# A helical minibinder against a bacterial JAB domain protein

The target, a bacterial JAB domain-containing protein: MKRKIILNGRVLDKIAELTRKYNEVENGGLIYGRMNPKWVHIFDVSDAGKHAKRSRSGVIFDTEYLIQYTNQKLKEDLFVIGTWHSHPTGYSLYPSSIDKNTMQKINKRFDPLHYPVFMITKWESNKLYFNLYEINEDNRISEILLYEIVE

The starting binder, 93 residues long: MSEDEKLKKEIKELAERILARALKYVEEEDFDAADEILSVFRILRNLFGGDYESEAVREYAKKVEEEFLKIIDEYVEEVEKRKGIKFRSKRRR

Predicted starting complex, target first:
């Protein structure tokens, strides 16, 4: 049975801002929420941090920032459940070979019933576009089409 | 304190919070919640174990994770003996 992805509208607003702010390069961060075998609920995302290294082909996160952000989310009972990153304006939302390899490496360490979700975004024509992905049982990228945006 | 030592301290403190939550879930026999919270450390360890950090930090993060998983495994065995139950495999069915 496929998991249902639930996103708060405020999360998409935040992702849009973070994607637009760095629309000529990649930005990204961690996805926070809760999950079980039936659903994944995304409550927040982080930025990449003050000392992140952003380029058109990738983003290297500020690890100290992410640890501090994650500690604060744990106090709110929100767990890291995935990653997101943006592609520059004009690029595809489809994951690159490097993106796929990274997603597979991350997924490999998770429990089969509590596995991560991944989001790729872009800002184009004054609008946020995004796709959701997961790694399936055959260790291949699969796009998640079933999601709901809630208040 | 060096940047590496500061980061190691922060990694240890985060790991201790994750461990405390996981042990609480094990005591409550909520092994799914315990597995859920441990994924936090595994994602962060992938980031620390990638190309971003010094070898010293990557090695430290790996050591902390290995120590914490051992503590959890030992606690699961203790709870199983104390309560007369058998914990199923970490993998879900």
């Amino acid at each position: 049975m496929k998991r249902k992805i639930i996103l708060n509208g405020r999360v998409l607003d935040k992702i849009a801002e973070l994607t637009r702010k760095y629309n000529e390069v990649e930005n990204g961060g961690l996805i926070y929420g809760r999950m079980n075998p039936k659903w994944v609920h995304i409550f927040d995302v982080s930025d990449a941090g003050k000392h992140a290294k952003r380029s058109r082909s990738g983003v290297i996160f500020d690890t100290e920032y992410l640890i501090q952000y994650t500690n604060q989310k744990l106090k709110e009972d929100l767990f890291v459940i995935g990653t997101w990153h943006s592609h520059p304006t004009g690029y595809s939302l489809y994951p690159s070979s490097i993106d796929k390899n990274t997603m597979q490496k991350i997924n490999k360490r998770f429990d089969p019933l509590h596995y991560p979700v991944f989001m790729i975004t872009k800002w184009e024509s004054n609008k946020l576009y995004f796709n959701l992905y997961e790694i399936n049982e055959d260790n291949r990228i699969s796009e998640i089409l079933l999601y709901e945006i809630v208040e | 304190m060096s940047e590496d030592e500061k980061l190691k301290k922060e990694i240890k403190e985060l790991a201790e919070r994750i461990l405390a939550r996981a042990l609480k879930y094990v005591e409550e026999e909520d092994f799914d919640a315990a597995d859920e919270i441990l994924s936090v450390f595994r994602i962060l360890r992938n980031l620390f174990g990638g190309d971003y950090e010094s070898e010293a930090v990557r090695e430290y993060a790996k050591k902390v994770e290995e120590e914490f998983l051992k503590i959890i495994d030992e606690y699961v065995e203790e709870v199983e003996k104390r309560k007369g139950i058998k914990f199923r495999s970490k993998r879900r069915r």

The site combines a target helix running from Thr63 to Leu74, neighbouring strands carrying Arg34, Met35, Phe79 and Val80, and a flank from Ile106 to His114. The binder's helix 1 lies along the target helix, while helix 2 crosses the strands and the flank. A loop and helix 3 sit at the edge.

Nothing is measured in a lab; all structures and outcomes are computed. Each variant is built on, and compared with, the best design so far, called the template.

## The strand surface and the target helix

With V40S, predicted binding improves over the starting design. The binder's Val40, in helix 2, rests against target Phe79 and Val80. Serine instead hydrogen bonds to the Val80 backbone, and binder Ser39 gains a hydrogen bond to target Asp111. A small hydroxyl probably suits this spot because it satisfies a backbone group that valine can only cover. V40S enters the template.

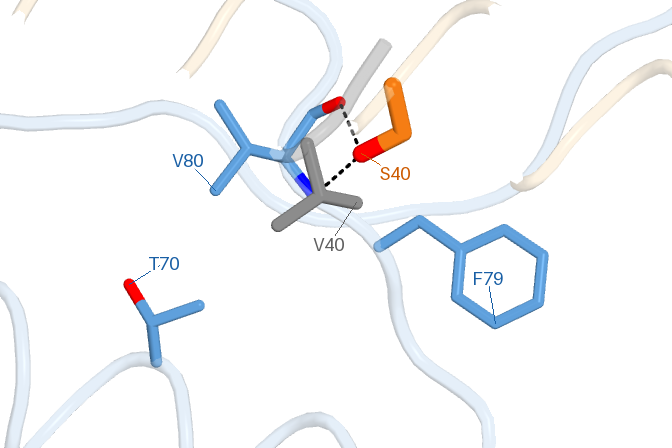
V40S near target Thr70, Phe79 and Val80, with the old side chain gray, the new one orange and target residues blue. Only one of the repeated predictions is pictured each time, with dashes for its possible hydrogen bonds; the description keeps to bonds found in a majority of the models.

E10L+L69F is a predicted improvement on the template. In helix 1, the binder's Glu10 lies against target Glu64 and Ile67, placing two negative charges together. Leucine keeps both contacts without the repulsion. Position 69, in helix 3, goes from grazing target Arg109 to having no lasting contact. Charge relief is the likelier explanation, though neither mutation is tested alone. Both are carried forward.

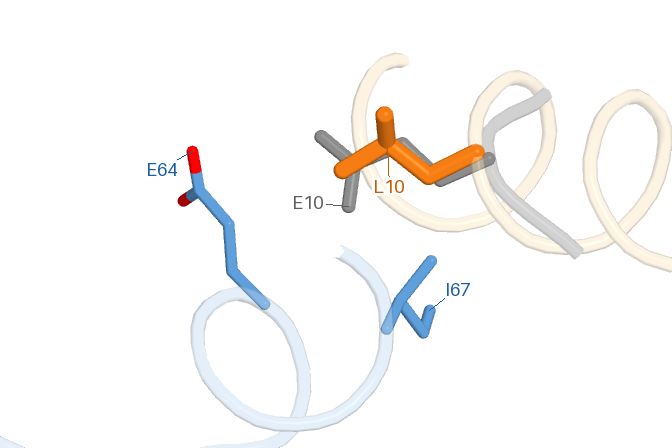
E10L beside target Glu64 and Ile67.

Adding I37L+E65R should make binding weaker. In helix 2, Leu37 keeps isoleucine's contact with target Phe79 and also reaches Leu74, while binder Arg21 loses its hydrogen bond to the Leu74 backbone. In helix 3, Arg65 gives up glutamate's marginal contact with target Arg109. Either a disturbance around Leu74 or the charge reversal could be responsible, and the template stands.

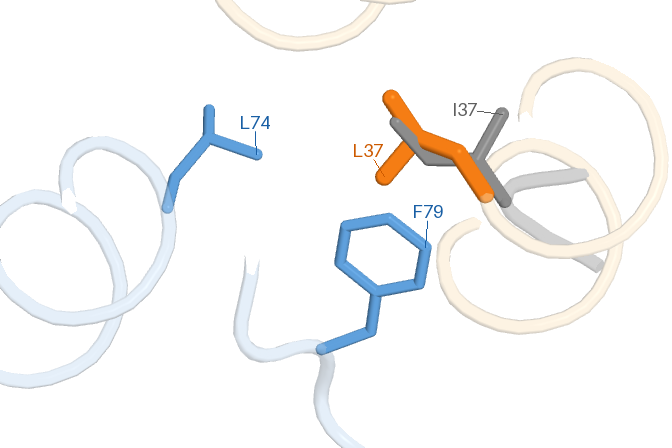
I37L beside target Leu74 and Phe79.

## The rim of the interface

For Y25R+F41L+D51E, modelled binding worsens. The binder's Tyr25, in helix 1, only brushes target Phe79, and arginine there sits near the like-charged target Arg34. In the loop, Glu51 loses the salt bridge that Asp51 makes with target Lys105. Position 41, in helix 2, has no persistent target contact as either residue. None of the three is kept.

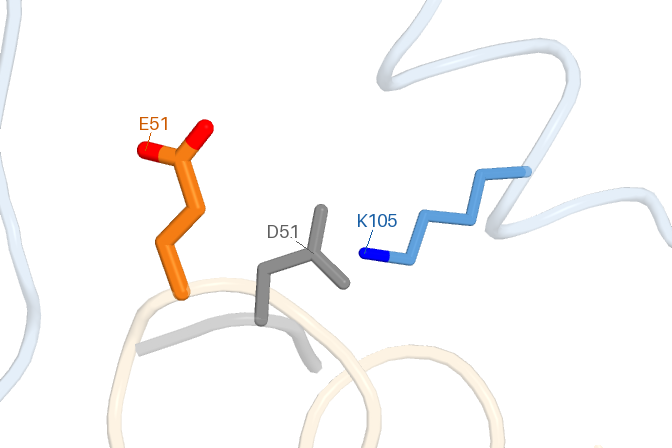
D51E near target Lys105.

In the Y25R+D51E variant, the binder's predicted hold is essentially unchanged, and the template stays. The salt bridge to target Lys105 is again lost, so it appears dispensable, and Arg25 now has no stable contact. The difference from the previous variant points to F41L as the costly mutation in that combination. Phe41 may support the binder's own fold, since its target contacts offer no explanation.

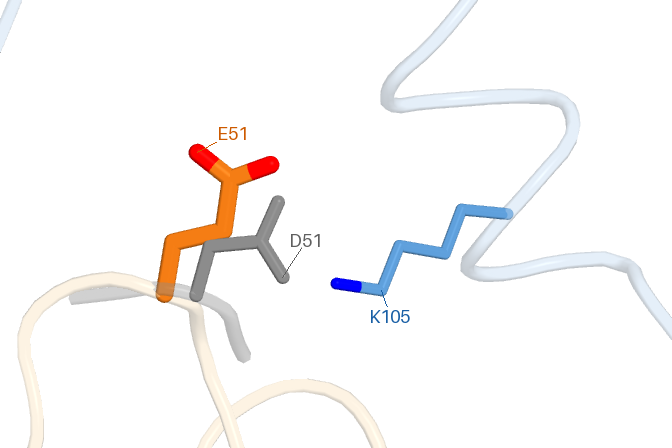
D51E and target Lys105.

## The nonpolar surfaces and the loop

The L10E+I43V variant shows poorer predicted binding and is set aside. Glu10 restores the repulsion with target Glu64 and no longer touches Ile67. In helix 2, the binder's Ile43 sits against target Val80, Ile81 and Pro116; the shorter valine keeps Val80 but exchanges the others for Ile106 and Phe110. The hydrogen bond from binder Ser39 to target Asp111 also goes. Both the charge and the altered packing may contribute.

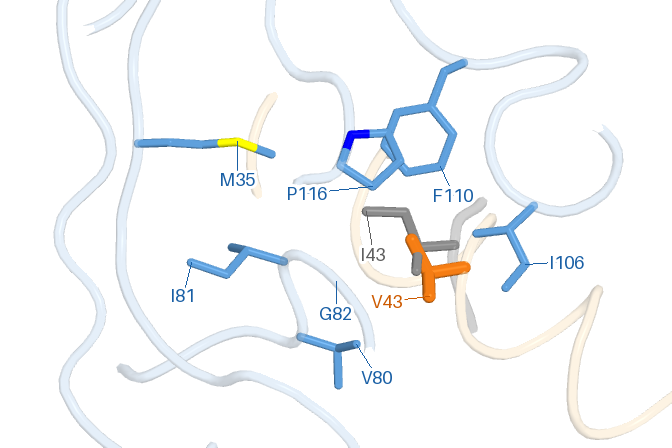
I43V among target Met35, Val80, Ile81, Gly82, Ile106, Phe110 and Pro116.

With Y52G+Y60F+K70R, computed binding holds steady. The binder's loop residue Tyr52 only skims target Thr63, and glycine has an equally faint contact with target Ile60. Binder positions 60 and 70, in helix 3, have no regular target partner before or after. Little changes at the interface, and the template is retained.

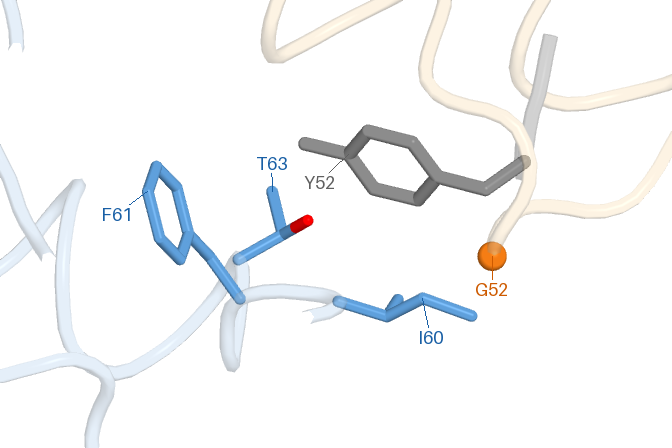
Y52G near target Ile60, Phe61 and Thr63.

I11V+R21E+F48N is a large predicted regression. In helix 1, the binder's Arg21 forms a salt bridge with target Asp77 and a hydrogen bond to the Leu74 backbone. Glutamate loses both and sets a negative charge beside Asp77. In helix 2, Phe48 covers target Thr63 and Ile67, whereas asparagine leaves Ile67 and hydrogen bonds to Thr63 and the Phe61 backbone. Position 11 stays marginal to target Ile67. The new hydrogen bonds apparently cannot offset the charge reversal, the lost aromatic packing, or both. The variant is dropped.

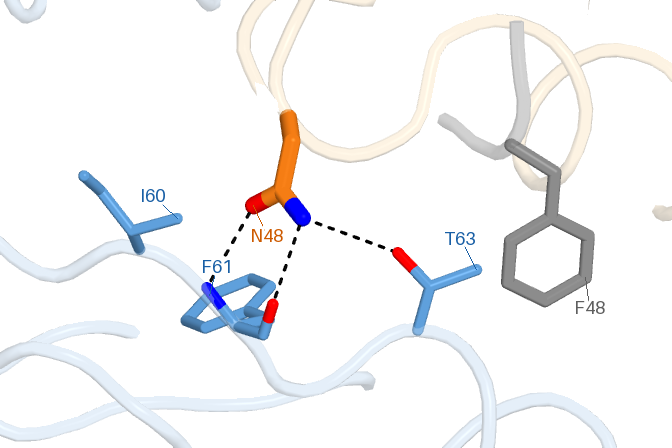
F48N near target Ile60, Phe61 and Thr63, with the old binder laid onto the new pose.

## Polar contacts and the area around Phe79

E65D alone should make binding weaker, so it is not kept. In helix 3, Asp65 turns a marginal contact with target Arg109 into a salt bridge, while binder Leu44 loses touch with target Thr70. The contacts do not readily explain the result. Aspartate is less suited to helices than glutamate, and an exposed salt bridge may repay little of that cost.

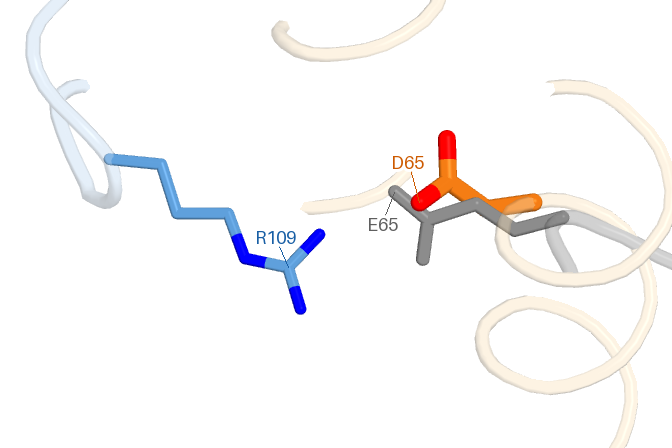
E65D beside target Arg109.

For L7M+E36D+S39T, modelled binding worsens sharply. In helix 2, Asp36 keeps glutamate's salt bridge to target Arg34 and hydrogen bond to the Met35 backbone, but hydrogen bonds to His114 instead of lying against it. Thr39 abandons serine's hydrogen bonds to target Asp111 and the His114 backbone, settling against Met35 and Phe110. In helix 1, Met7 adds target Glu64 to leucine's contact with Thr63. This polar patch may be sensitive to side-chain length and branching, but the mutations cannot be separated. All are discarded.

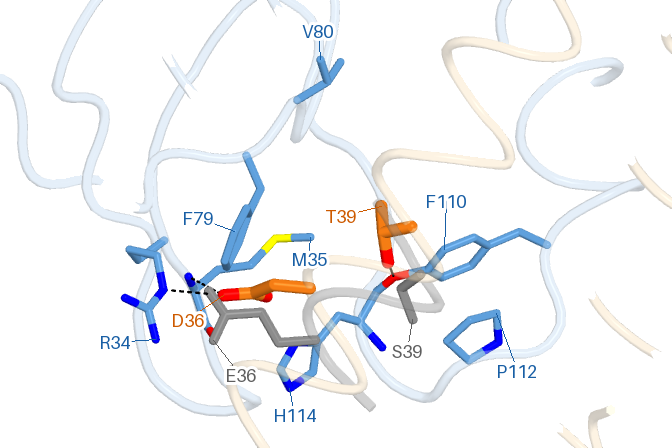
E36D+S39T among target Arg34, Met35, Phe79, Val80, Phe110, Pro112 and His114.

In the R21A+S40A variant, the binder's predicted hold is weaker. Ala21 reaches neither target Asp77 nor Leu74. Ala40 still touches target Phe79 but has no hydroxyl for the Val80 backbone. The result agrees with earlier signs that these polar contacts matter, without showing which matters more. The template keeps Arg21 and Ser40.

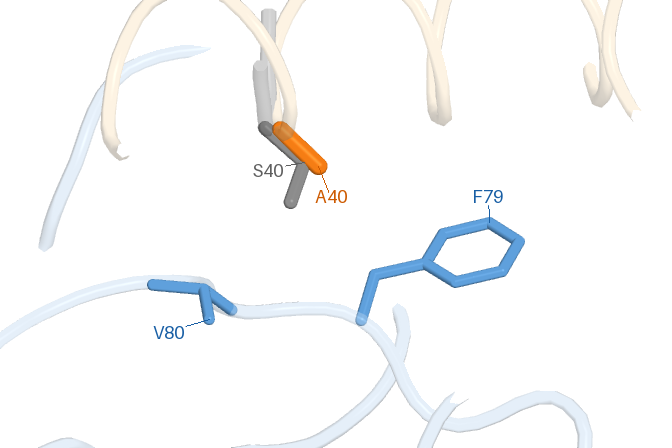
S40A beside target Phe79 and Val80.

The I37F variant shows much poorer predicted binding and is rejected. Like leucine earlier, phenylalanine touches target Leu74 as well as Phe79, and here binder Ser39 loses its hydrogen bond to target Asp111. Both replacements of Ile37 add a contact, yet both variants fare worse. The space probably fits isoleucine's shape, and a bulky ring may disturb how helix 2 sits.

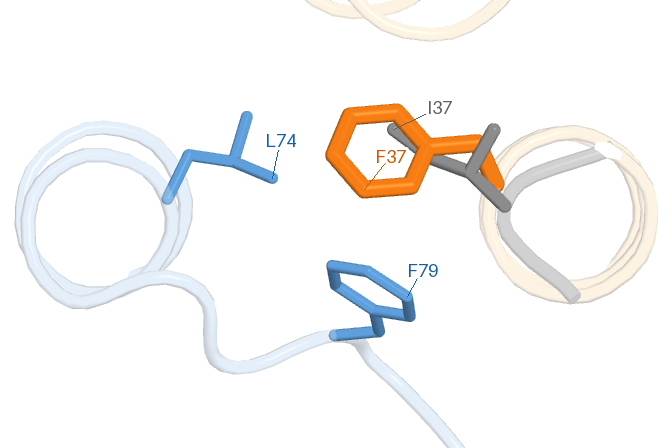
I37F beside target Leu74 and Phe79.

## The end of helix 2 and the adjoining loop

With L10P+R45Y+N46Q, computed binding holds steady, and the template is unchanged. Pro10 keeps the contact with target Ile67 and, like leucine, brings no charge to Glu64. Tyr45 removes a positive charge near target Arg109 but finds no partner. Gln46 still touches target Ile106 but loses asparagine's hydrogen bonds to the backbone of Lys105, Ile106 and Lys108. Either these features matter little, or gains and losses cancel.

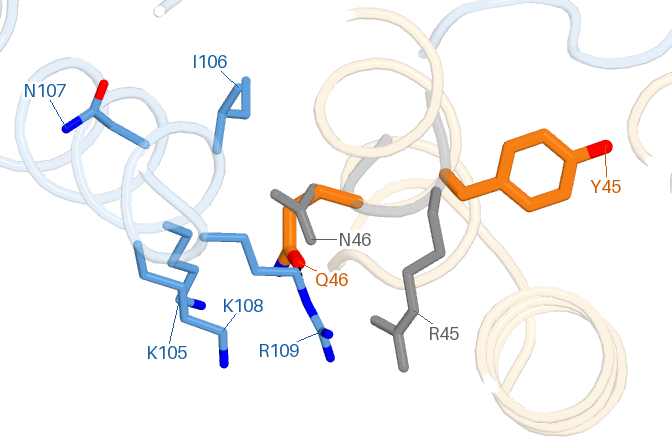
R45Y+N46Q near target Lys105, Ile106, Asn107, Lys108 and Arg109.

E53N brings no predicted change and is not adopted. The binder's Glu53 has no lasting target contact in the template, while asparagine hydrogen bonds to target Thr63. A bond from a mobile loop may gain little over bonding to water.

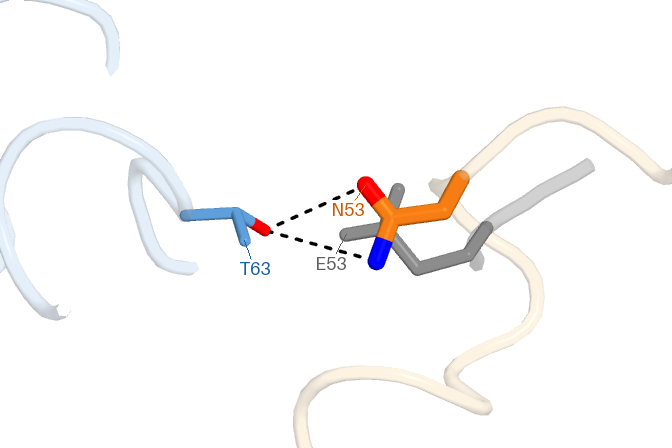
E53N beside target Thr63.

Adding L44V+Y52G+E53N should make binding tighter. In helix 2, Leu44 touches target Thr70 and Val80, and valine keeps only Val80. Gly52 grazes target Ile60, and Asn53 both hydrogen bonds to and rests against Thr63. The pose shifts: binder Leu47 moves from target Leu30 and Ile106 to Thr63 and Leu66, and binder Ile43 gains Ile106. A smaller side chain at 44 and a freer loop may let helix 2 settle differently. The loop mutations appear in earlier neutral variants, but L44V is never tested alone, so the gain belongs to the combination. All three are kept.

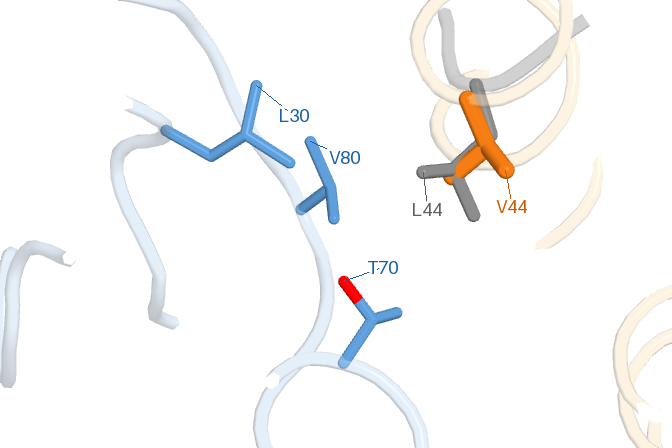
L44V near target Leu30, Thr70 and Val80.

## What this target wants

The best design carries E10L+V40S+L44V+Y52G+E53N+L69F. It is predicted to bind far better than the starting design, with a confidently modelled interface.

Its sequence: MSEDEKLKKLIKELAERILARALKYVEEEDFDAADEILSSFRIVRNLFGGDGNSEAVREYAKKVEEEFFKIIDEYVEEVEKRKGIKFRSKRRR

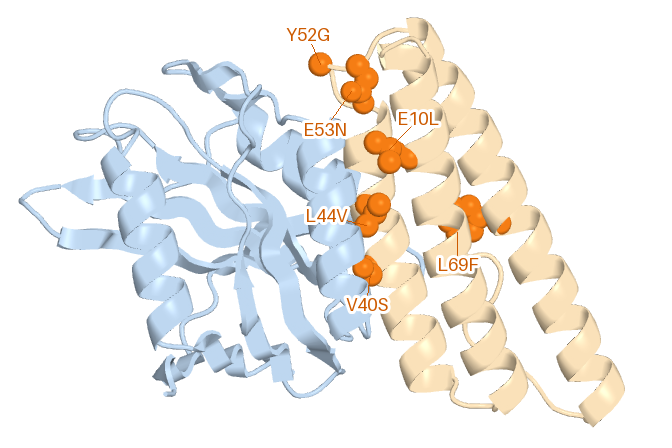
The whole final complex, with the target pale blue, the binder pale orange and side chains that differ from the start as orange spheres.

The predictions favor a binder whose helix 2 carries closely fitted nonpolar side chains: Ile37 on target Phe79, Ile43 and Val44 on Val80, Leu47 on Thr63 and Leu66, and Phe48 on Ile67. Among them, a small hydroxyl at position 40 meets the target's Val80 backbone. The best design also retains Glu36 opposite target Arg34 and Met35, and Ser39 against His114.

On helix 1, the predictions favor an uncharged residue at position 10, beside target Glu64 and Ile67, and arginine at 21 for target Asp77 and the Leu74 backbone. Several of these preferences rest on combined mutations. The loop is more tolerant, accepting glycine at 52 and asparagine at 53.

The modelled results argue against acidic side chains facing target Glu64 or Asp77, extra bulk at binder position 37, aspartate at 65, and replacing Phe41 with leucine. An added hydrogen bond or salt bridge at the rim does not by itself improve predicted binding.